Single-residue variants of a minibinder against bacterial ribosomal protein uL23

Target, large ribosomal subunit protein uL23: MAHITDVLRRPVLTEKSMKLMQEENKYTFFVDTKSNKTEIKQAVEAMFGVKVTSVNTMNVHPKKKRVGRYAGKTAAKKKAIISLAEGQSINLFGDEAE

Starting binder, 80 residues: PSEEEMKRILFRIIRRLIRRAKRLIKRVENILPKKKIRFARRVYNMLRRKFRRSEGKNVSKGALMYLYMMLMDLIDLLQQ

Predicted complex (target, then binder):
């Protein structure tokens, strides 16, 4: 069974994901391929202390040959775009107030 | 480890990663495509600003984890 830290792998860092974050307050993560939207929502809410309103997932099929071998079972990738409740952000990146 | 100890460890790691990212950008700025370096600098500046605002404050472990994850991604991007 995946724990919260096993569900969220790492942020996606591209021009598109950064634009989504800056313009729409949406956060993009690579997630465990076996995770579902409910698990992803719960993991983000638990890890960052925010309220998630929607999760959109996309399977990323590995088309090119992988270089080397990694221990573990998750070779394929899955992305999730996370929408937060209005007025919320992951704390460190809120521009707000202080 | 305790949550307080985890936060201190994360602050230390993040500070080191910020310095490493700065050095790496300078090392590869004339090697990697200009658009890639421009993007990396924009991300670096954003992350450094967020870290500076967090120093000396009681920030959440989750916020520090996100900053750490973003810096690791930035370093990976620069090492492509």
């Amino acid at each position: 069974m995946a724990h919260i830290t096993d569900v969220l792998r790492r942020p996606v860092l591209t021009e598109k994901s950064m634009k989504l974050m800056q313009e729409e307050n949406k956060y993009t993560f690579f997630v465990d391929t076996k995770s579902n939207k409910t698990e992803i929502k719960q993991a983000v809410e638990a890890m960052f202390g925010v309220k998630v309103t929607s999760v959109n997932t996309m399977n990323v099929h590995p088309k090119k040959k992988r270089v080397g071998r990694y221990a573990g079972k998750t070779a394929a990738k899955k992305k999730a775009i996370i929408s937060l409740a209005e007025g919320q952000s992951i704390n460190l990146f809120g521009d707000e107030a202080e | 480890p305790s949550e307080e100890e985890m936060k201190r460890i994360l602050f230390r790691i993040i500070r080191r990663l910020i310095r490493r990212a700065k050095r790496l950008i300078k090392r590869v700025e004339n090697i990697l495509p200009k658009k890639k370096i421009r993007f990396a600098r924009r991300v670096y500046n954003m992350l450094r600003r967020k870290f500076r605002r967090s120093e000396g404050k009681n920030v959440s472990k989750g916020a520090l984890m996100y900053l750490y994850m973003m810096l690791m991604d930035l370093i990976d991007l620069l090492q492509q």

The site on the target was largely nonpolar. It comprised Pro11, Leu13, Ile90, Leu92 and Phe93 in loops, Met18, Met21, Met47 and Phe48 in helices, and Tyr27 and Phe29 in strands, along with polar residues such as Arg10, Thr14 and Glu15. The binder faced this surface with helices 2 and 3. Each variant carried one edit to the binder and was compared with the template, the best design up to that point. All structures and all gains, losses and neutral effects described here were computed rather than measured.

The first variant had asparagine in place of Tyr66, a helix 3 residue that lay against target Pro11, Tyr27, Phe29, Phe48 and Ile90. With this edit applied, predicted binding was greatly reduced. No reliable bound arrangement emerged, probably because a short polar amide could not cover the nonpolar surface that the ring had occupied.

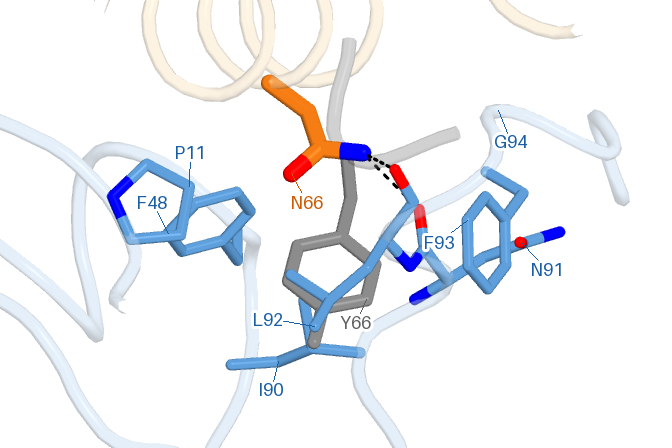
Asparagine (orange) in place of binder Tyr66 (gray), with target residues in blue, including Pro11, Phe48, Ile90 and Leu92. Each close-up shows one of several predicted models, with close polar atoms joined by dashes; the text follows the consensus of the predictions, so the two can differ.

Methionine in place of Phe39 altered a helix 2 residue that touched target Leu13, Thr14, Glu15 and Met18. This variant was predicted to engage the target far less strongly than the template did, and its position on the target was uncertain. Since methionine is also nonpolar, the broad, rigid shape of the ring may have been what mattered.

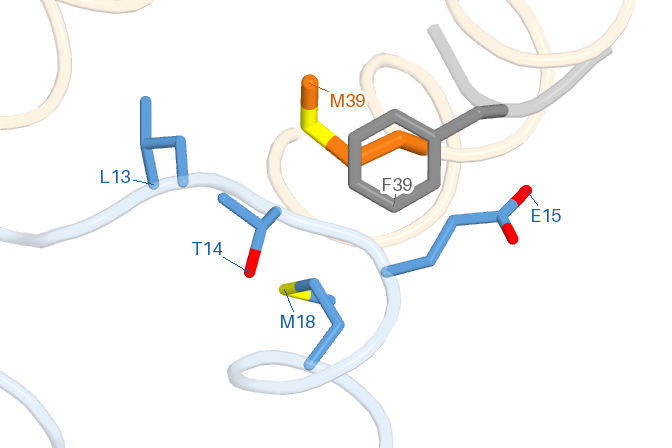
Methionine in place of binder Phe39, with target Leu13, Thr14, Glu15 and Met18.

Valine in place of Met69 changed a helix 3 side chain that rested on target Arg10 and Pro11. Binding was expected to be much weaker than the template's. The complex could not be modelled with confidence. Valine is shorter and branches next to the backbone, so it plausibly lacked reach and suited the helix less well.

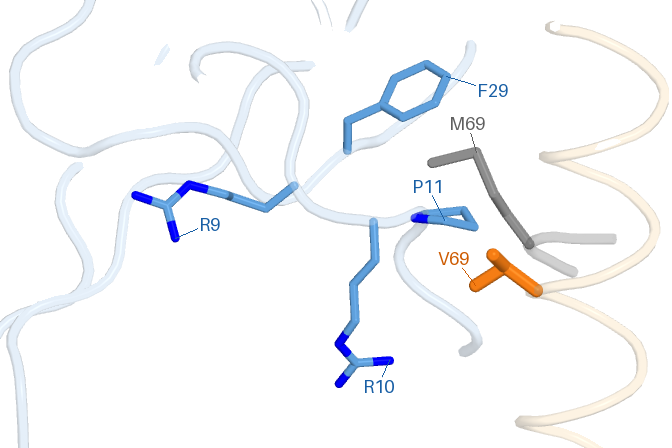
Valine in place of binder Met69, with target Arg9, Arg10, Pro11 and Phe29.

Arginine in place of Leu47 affected a helix 2 position with no consistent target contact. With this edit applied, modelled binding fell sharply, and no dependable pose was found. Lost contacts did not explain the result, although a charge may have been poorly tolerated so near the target's nonpolar surface or the binder's own core.

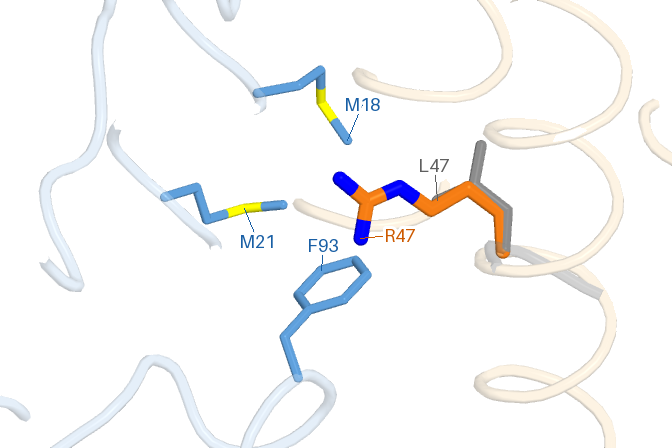
Arginine in place of binder Leu47, laid onto the template's pose, with target Met18, Met21 and Phe93.

Tyrosine in place of Asp73, on helix 3, replaced a residue that formed a salt bridge with target Arg10 and touched target Leu13. The variant was computed to engage the target far less strongly than the template did. It could not be placed reliably, possibly because the ring was too bulky for the space beside this target loop.

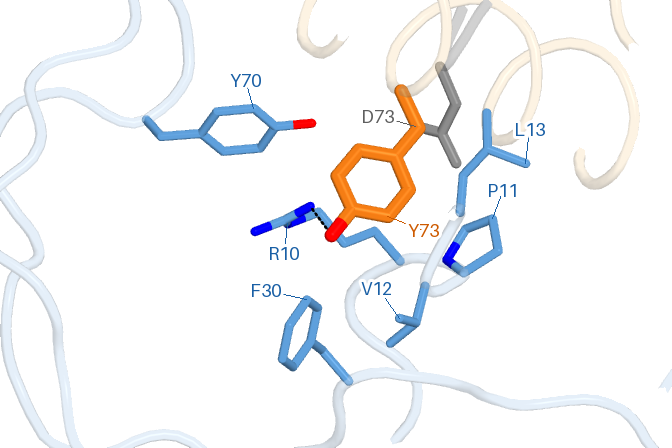
Tyrosine in place of binder Asp73, with target residues including Arg10, Pro11, Val12 and Leu13.

Alanine in place of Arg42 changed the helix 2 residue that formed a salt bridge with target Glu15. Binding was expected to be weaker than that of the template, still the starting design. Alanine made no lasting contact, and the missing charge pair was the likely cause.

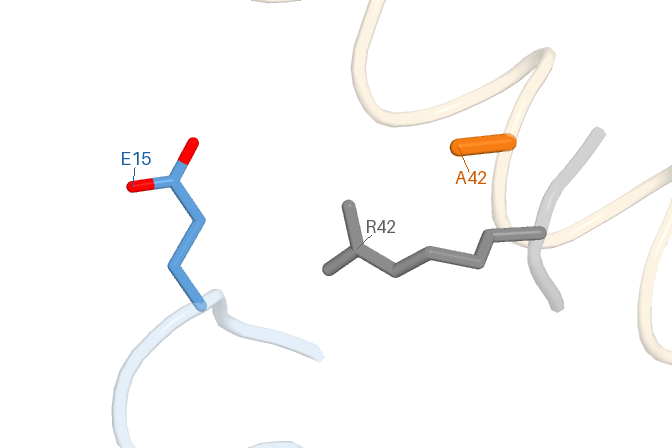
Alanine in place of binder Arg42, with target Glu15.

Glycine in place of Met72 removed a helix 3 side chain that had no regular contact with the target. With this edit applied, predicted binding was enhanced, and the variant became the template. Glycine made no regular contact either, so the contacts did not explain the gain. Glycine usually destabilizes helices, but here the smaller residue may have let helix 3 settle more favorably.

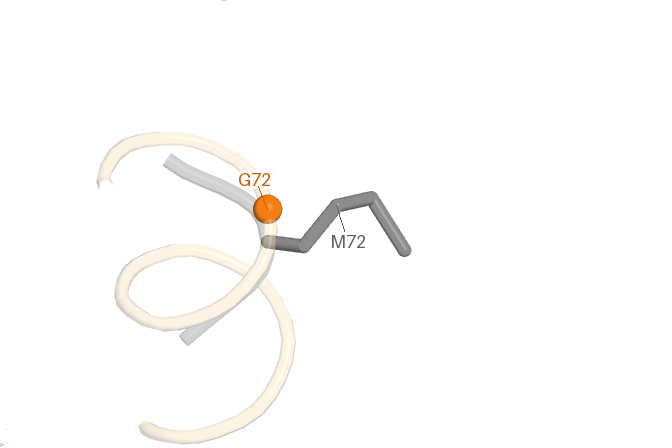
Glycine in place of binder Met72, with no target residue near enough to be drawn.

Isoleucine in place of Tyr66 was tried on the Gly72 template, where the ring touched target Pro11, Met21, Tyr27, Phe29, Phe48 and Ile90. The variant was predicted to engage the target far less strongly than the template did. It yielded no trustworthy complex, suggesting that nonpolar character alone could not substitute for the ring's size and shape.

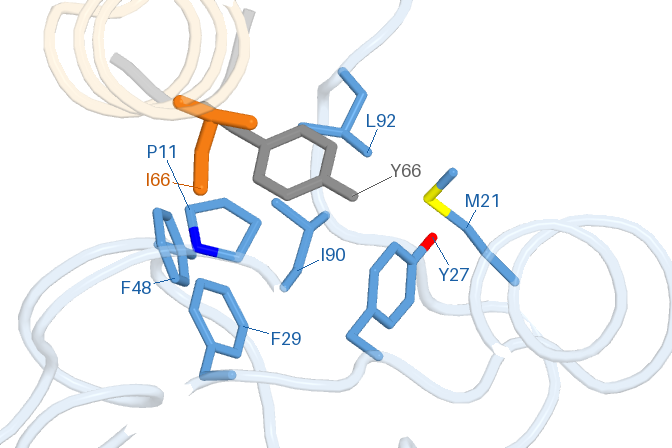
Isoleucine in place of binder Tyr66, with target residues including Pro11, Met21, Tyr27, Phe29 and Phe48.

Valine in place of Ala63 enlarged a helix 3 residue that sat against target Leu92. Expected binding was much weaker than the template's. Despite its added carbons, valine held no persistent contact with the target, which suggested that it disturbed a close fit made by alanine's methyl group.

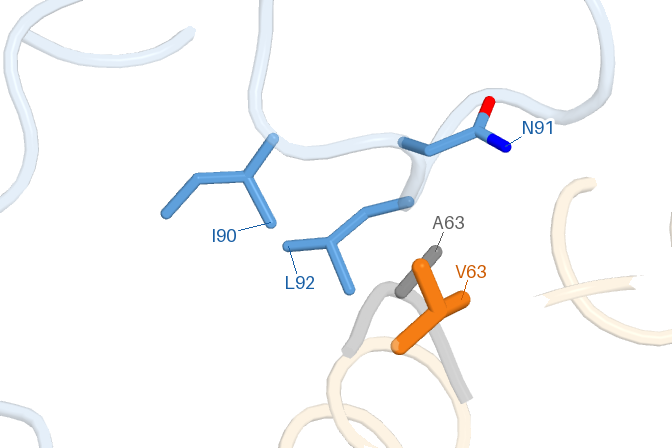
Valine in place of binder Ala63, with target Ile90, Asn91 and Leu92.

Phenylalanine in place of Ala63 put an aromatic ring at the same contact with target Leu92. With this edit applied, computed binding was greatly reduced. The ring met target Asn91 instead, and binder Lys50 lost a contact with target Phe93. As with valine, extra bulk probably kept this target loop from seating against the binder.

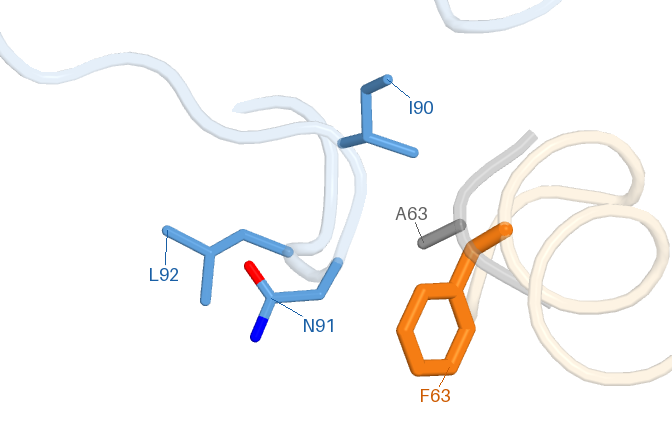
Phenylalanine in place of binder Ala63, with target Ile90, Asn91 and Leu92.

Alanine in place of Val43 shortened a helix 2 side chain that touched target Leu13 and Met18. The variant was predicted to engage the target less strongly than the template did. Alanine kept only the Met18 contact, binder Met70 shifted from target Met18 to Leu13, and binder Asp76 lost its salt bridge with target Arg10. The smaller residue may have left a gap that unsettled the packing around it.

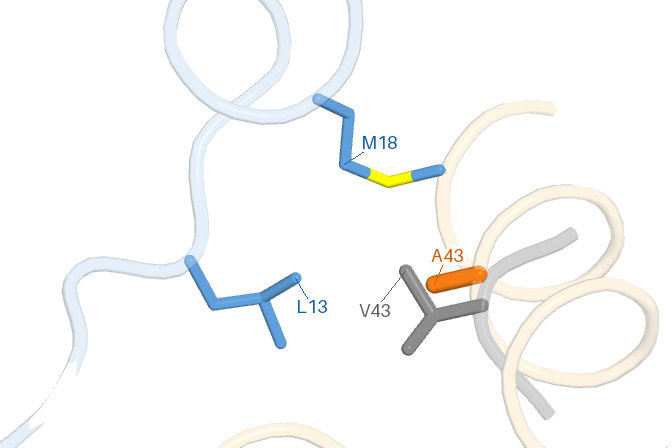
Alanine in place of binder Val43, with target Leu13 and Met18.

Threonine in place of Asp76 changed a helix 3 residue that formed a salt bridge with target Arg10. Binding was expected to be weaker than the template's. Threonine had no stable contact with the target, presumably because a neutral hydroxyl attracted the arginine less than a carboxylate had.

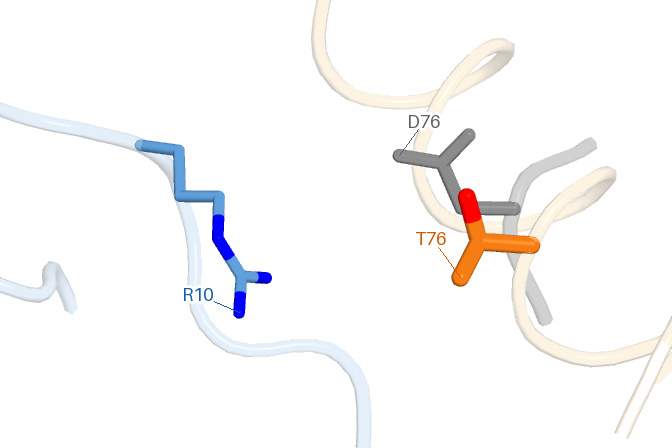
Threonine in place of binder Asp76, with target Arg10.

Tryptophan in place of Tyr66 brought a larger aromatic group to the position among target Pro11, Met21, Tyr27, Phe29, Phe48 and Ile90. With this edit applied, predicted binding was reduced, though less severely than with isoleucine. Tryptophan lost target Pro11 and Ile90 but kept the other contacts. An aromatic ring seemed to suit the pocket, with tyrosine the closer fit.

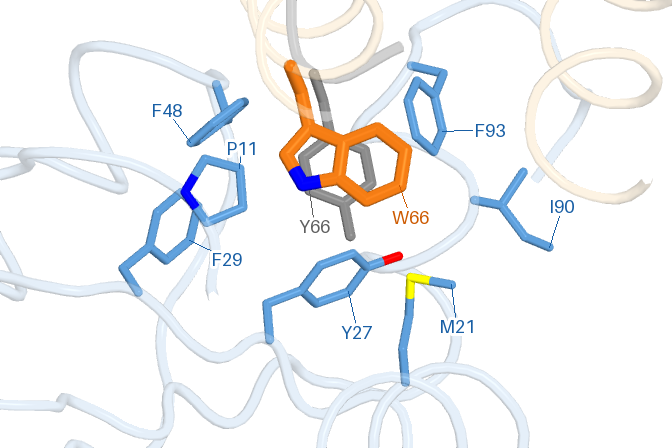
Tryptophan in place of binder Tyr66, with target residues including Met21, Tyr27, Phe29 and Phe48.

Tyrosine in place of Asp76 exchanged the acidic partner of target Arg10 for an aromatic residue. The variant was modelled as engaging the target less strongly than the template did. Although tyrosine can stack against arginine, it formed no consistent contact here. Together with the threonine variant, this pointed to a preference for negative charge at the position.

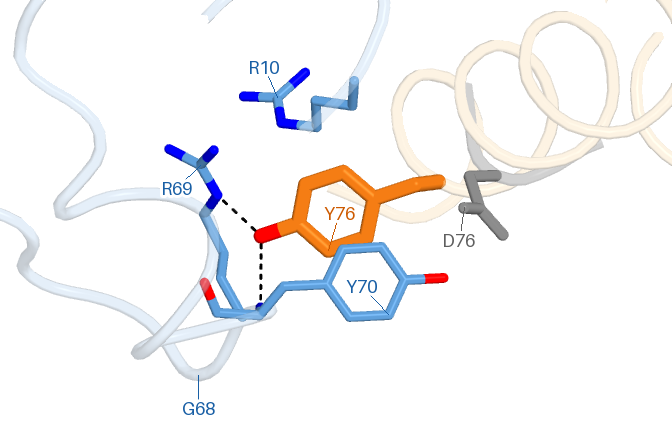
Tyrosine in place of binder Asp76, with target Arg10, Gly68, Arg69 and Tyr70.

Serine in place of Asp73 put a small neutral residue where the aspartate had paired with target Arg10 and touched target Leu13. Binding was expected to be stronger than the template's, and the edit was carried forward with Gly72. Serine kept the Leu13 contact and formed a hydrogen bond to the backbone of target Pro11. Binder Met65 also gained a contact with target Phe48, and binder Met69 with target Phe29 and Phe48. A small side chain probably let helix 3 lie closer, outweighing the lost salt bridge, which would also fit the result for tyrosine at this position.

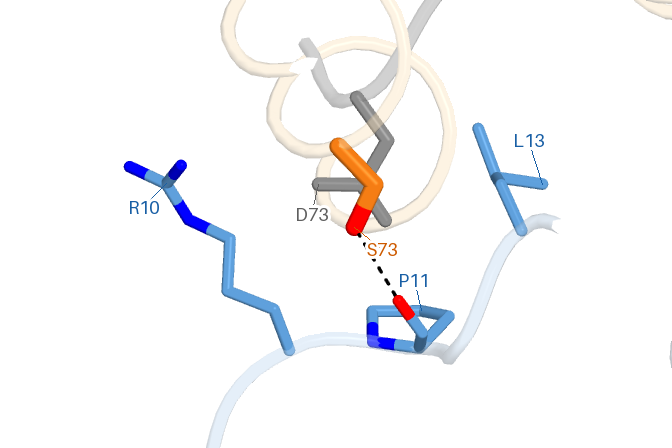
Serine in place of binder Asp73, with target Arg10, Pro11 and Leu13.

Aspartate in place of Met46 introduced a charge at a helix 2 position that touched target Met18, Met21 and Phe93. With this edit applied, predicted binding was roughly maintained, and the template was kept. Aspartate only grazed target Met18 and Gln22. The contacts did not explain why losing the methionine's packing cost so little.

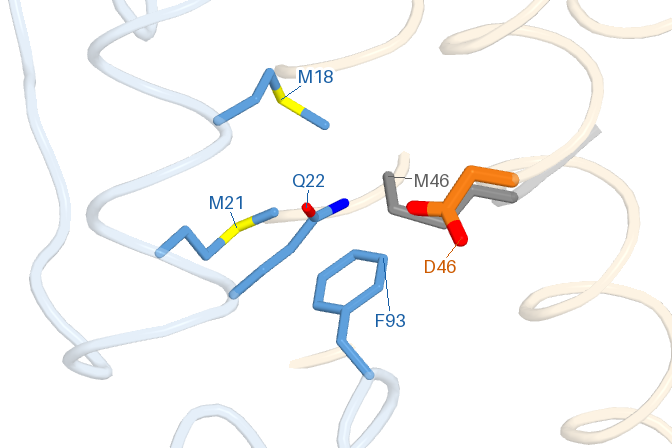
Aspartate in place of binder Met46, with target Met18, Met21, Gln22 and Phe93.

Valine in place of Tyr66 was tried on the template carrying Gly72 and Ser73, where the ring still touched target Pro11, Met21, Tyr27, Phe29, Phe48 and Ile90. The variant was predicted to engage the target far less strongly than the template did. Valine reached only target Phe48 and Leu92, and binder Met69 lost target Phe29. New contacts of binder Met46 with target Gln22 and binder Met70 with target Met21 apparently could not make up for an underfilled pocket.

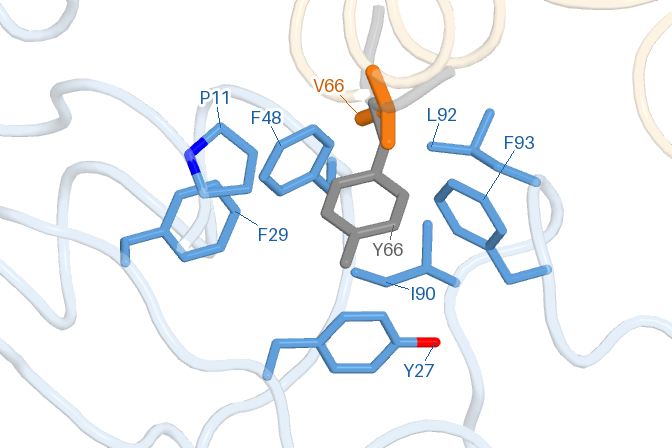
Valine in place of binder Tyr66, with target residues including Tyr27, Phe29, Phe48 and Leu92.

Methionine in place of Tyr68 altered a helix 3 residue with no sustained target contact. Binding was expected to be about on par with the template's, and the edit was not retained. Methionine likewise stayed off the target, while binder Ser54 gained a contact with target Phe93 and binder Met65 lost one with target Phe48. The position probably contributed little to the interface.

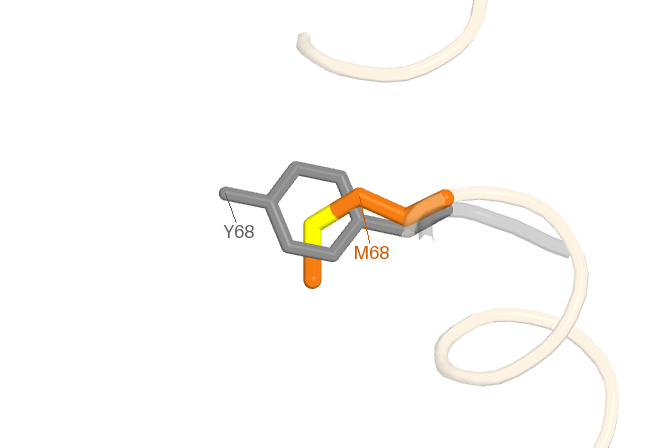
Methionine in place of binder Tyr68, with no target residue near enough to be drawn.

Isoleucine in place of Tyr66 was also tried with Ser73 present, again replacing the ring that lay among target Pro11, Met21, Tyr27, Phe29, Phe48 and Ile90. With this edit applied, computed binding was reduced. Isoleucine touched target Phe29, Phe48, Ile90 and Leu92 but missed Pro11, Met21 and Tyr27, and binder Val43 lost target Leu13. The penalty was smaller than on the earlier template, perhaps because Ser73 helped hold helix 3 in place.

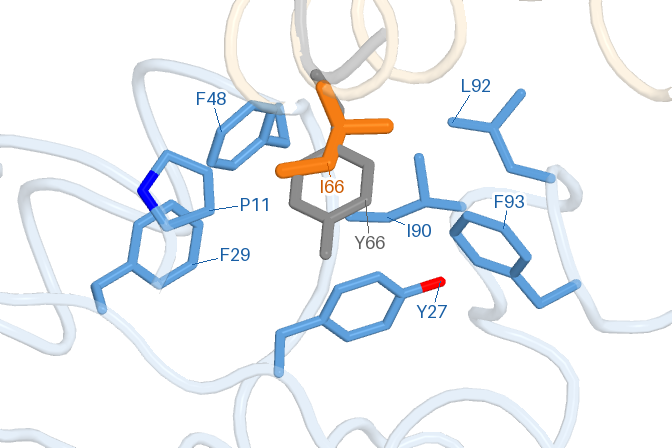
Isoleucine in place of binder Tyr66, with target residues including Phe29, Phe48, Ile90 and Leu92.

The best design overall had glycine in place of Met72 and serine in place of Asp73: PSEEEMKRILFRIIRRLIRRAKRLIKRVENILPKKKIRFARRVYNMLRRKFRRSEGKNVSKGALMYLYMMLGSLIDLLQQ

It was predicted to bind far better than the starting design, and its interface was modelled with confidence. In that model, the backbone of binder Gly72 formed a hydrogen bond with target Arg10, a contact not seen consistently when the glycine was first introduced. Binder Leu47 also touched target Phe93, and binder Lys50 formed a hydrogen bond to the backbone of target Leu92.

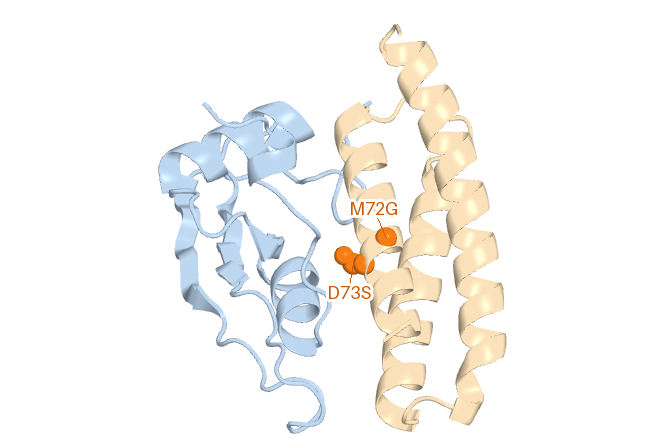
The whole final complex, with the target in pale blue, the binder in pale orange and the side chains that differ from the start as orange spheres.

Taken together, the predictions favored a nonpolar binder face anchored by two aromatic residues: Tyr66 in the pocket around target Tyr27, Phe29 and Phe48, and Phe39 against target Leu13 and Met18. Around these, they preferred valine at binder position 43, leucine at 47 and the long methionine side chain at 69, with salt bridges from binder Arg42 to target Glu15 and from binder Asp76 to target Arg10. Where helix 3 passed the target's loops, they favored small residues: alanine at 63, glycine at 72 and a serine at 73 able to bond to the target backbone. Binder positions 46 and 68 each tolerated the one replacement tried. The predictions disfavored every tested substitute for Tyr66, loss of the ring at 39, shorter side chains at 43 or 69, added bulk at 63 or 73, arginine at 47, and removal of the charge at 42 or 76.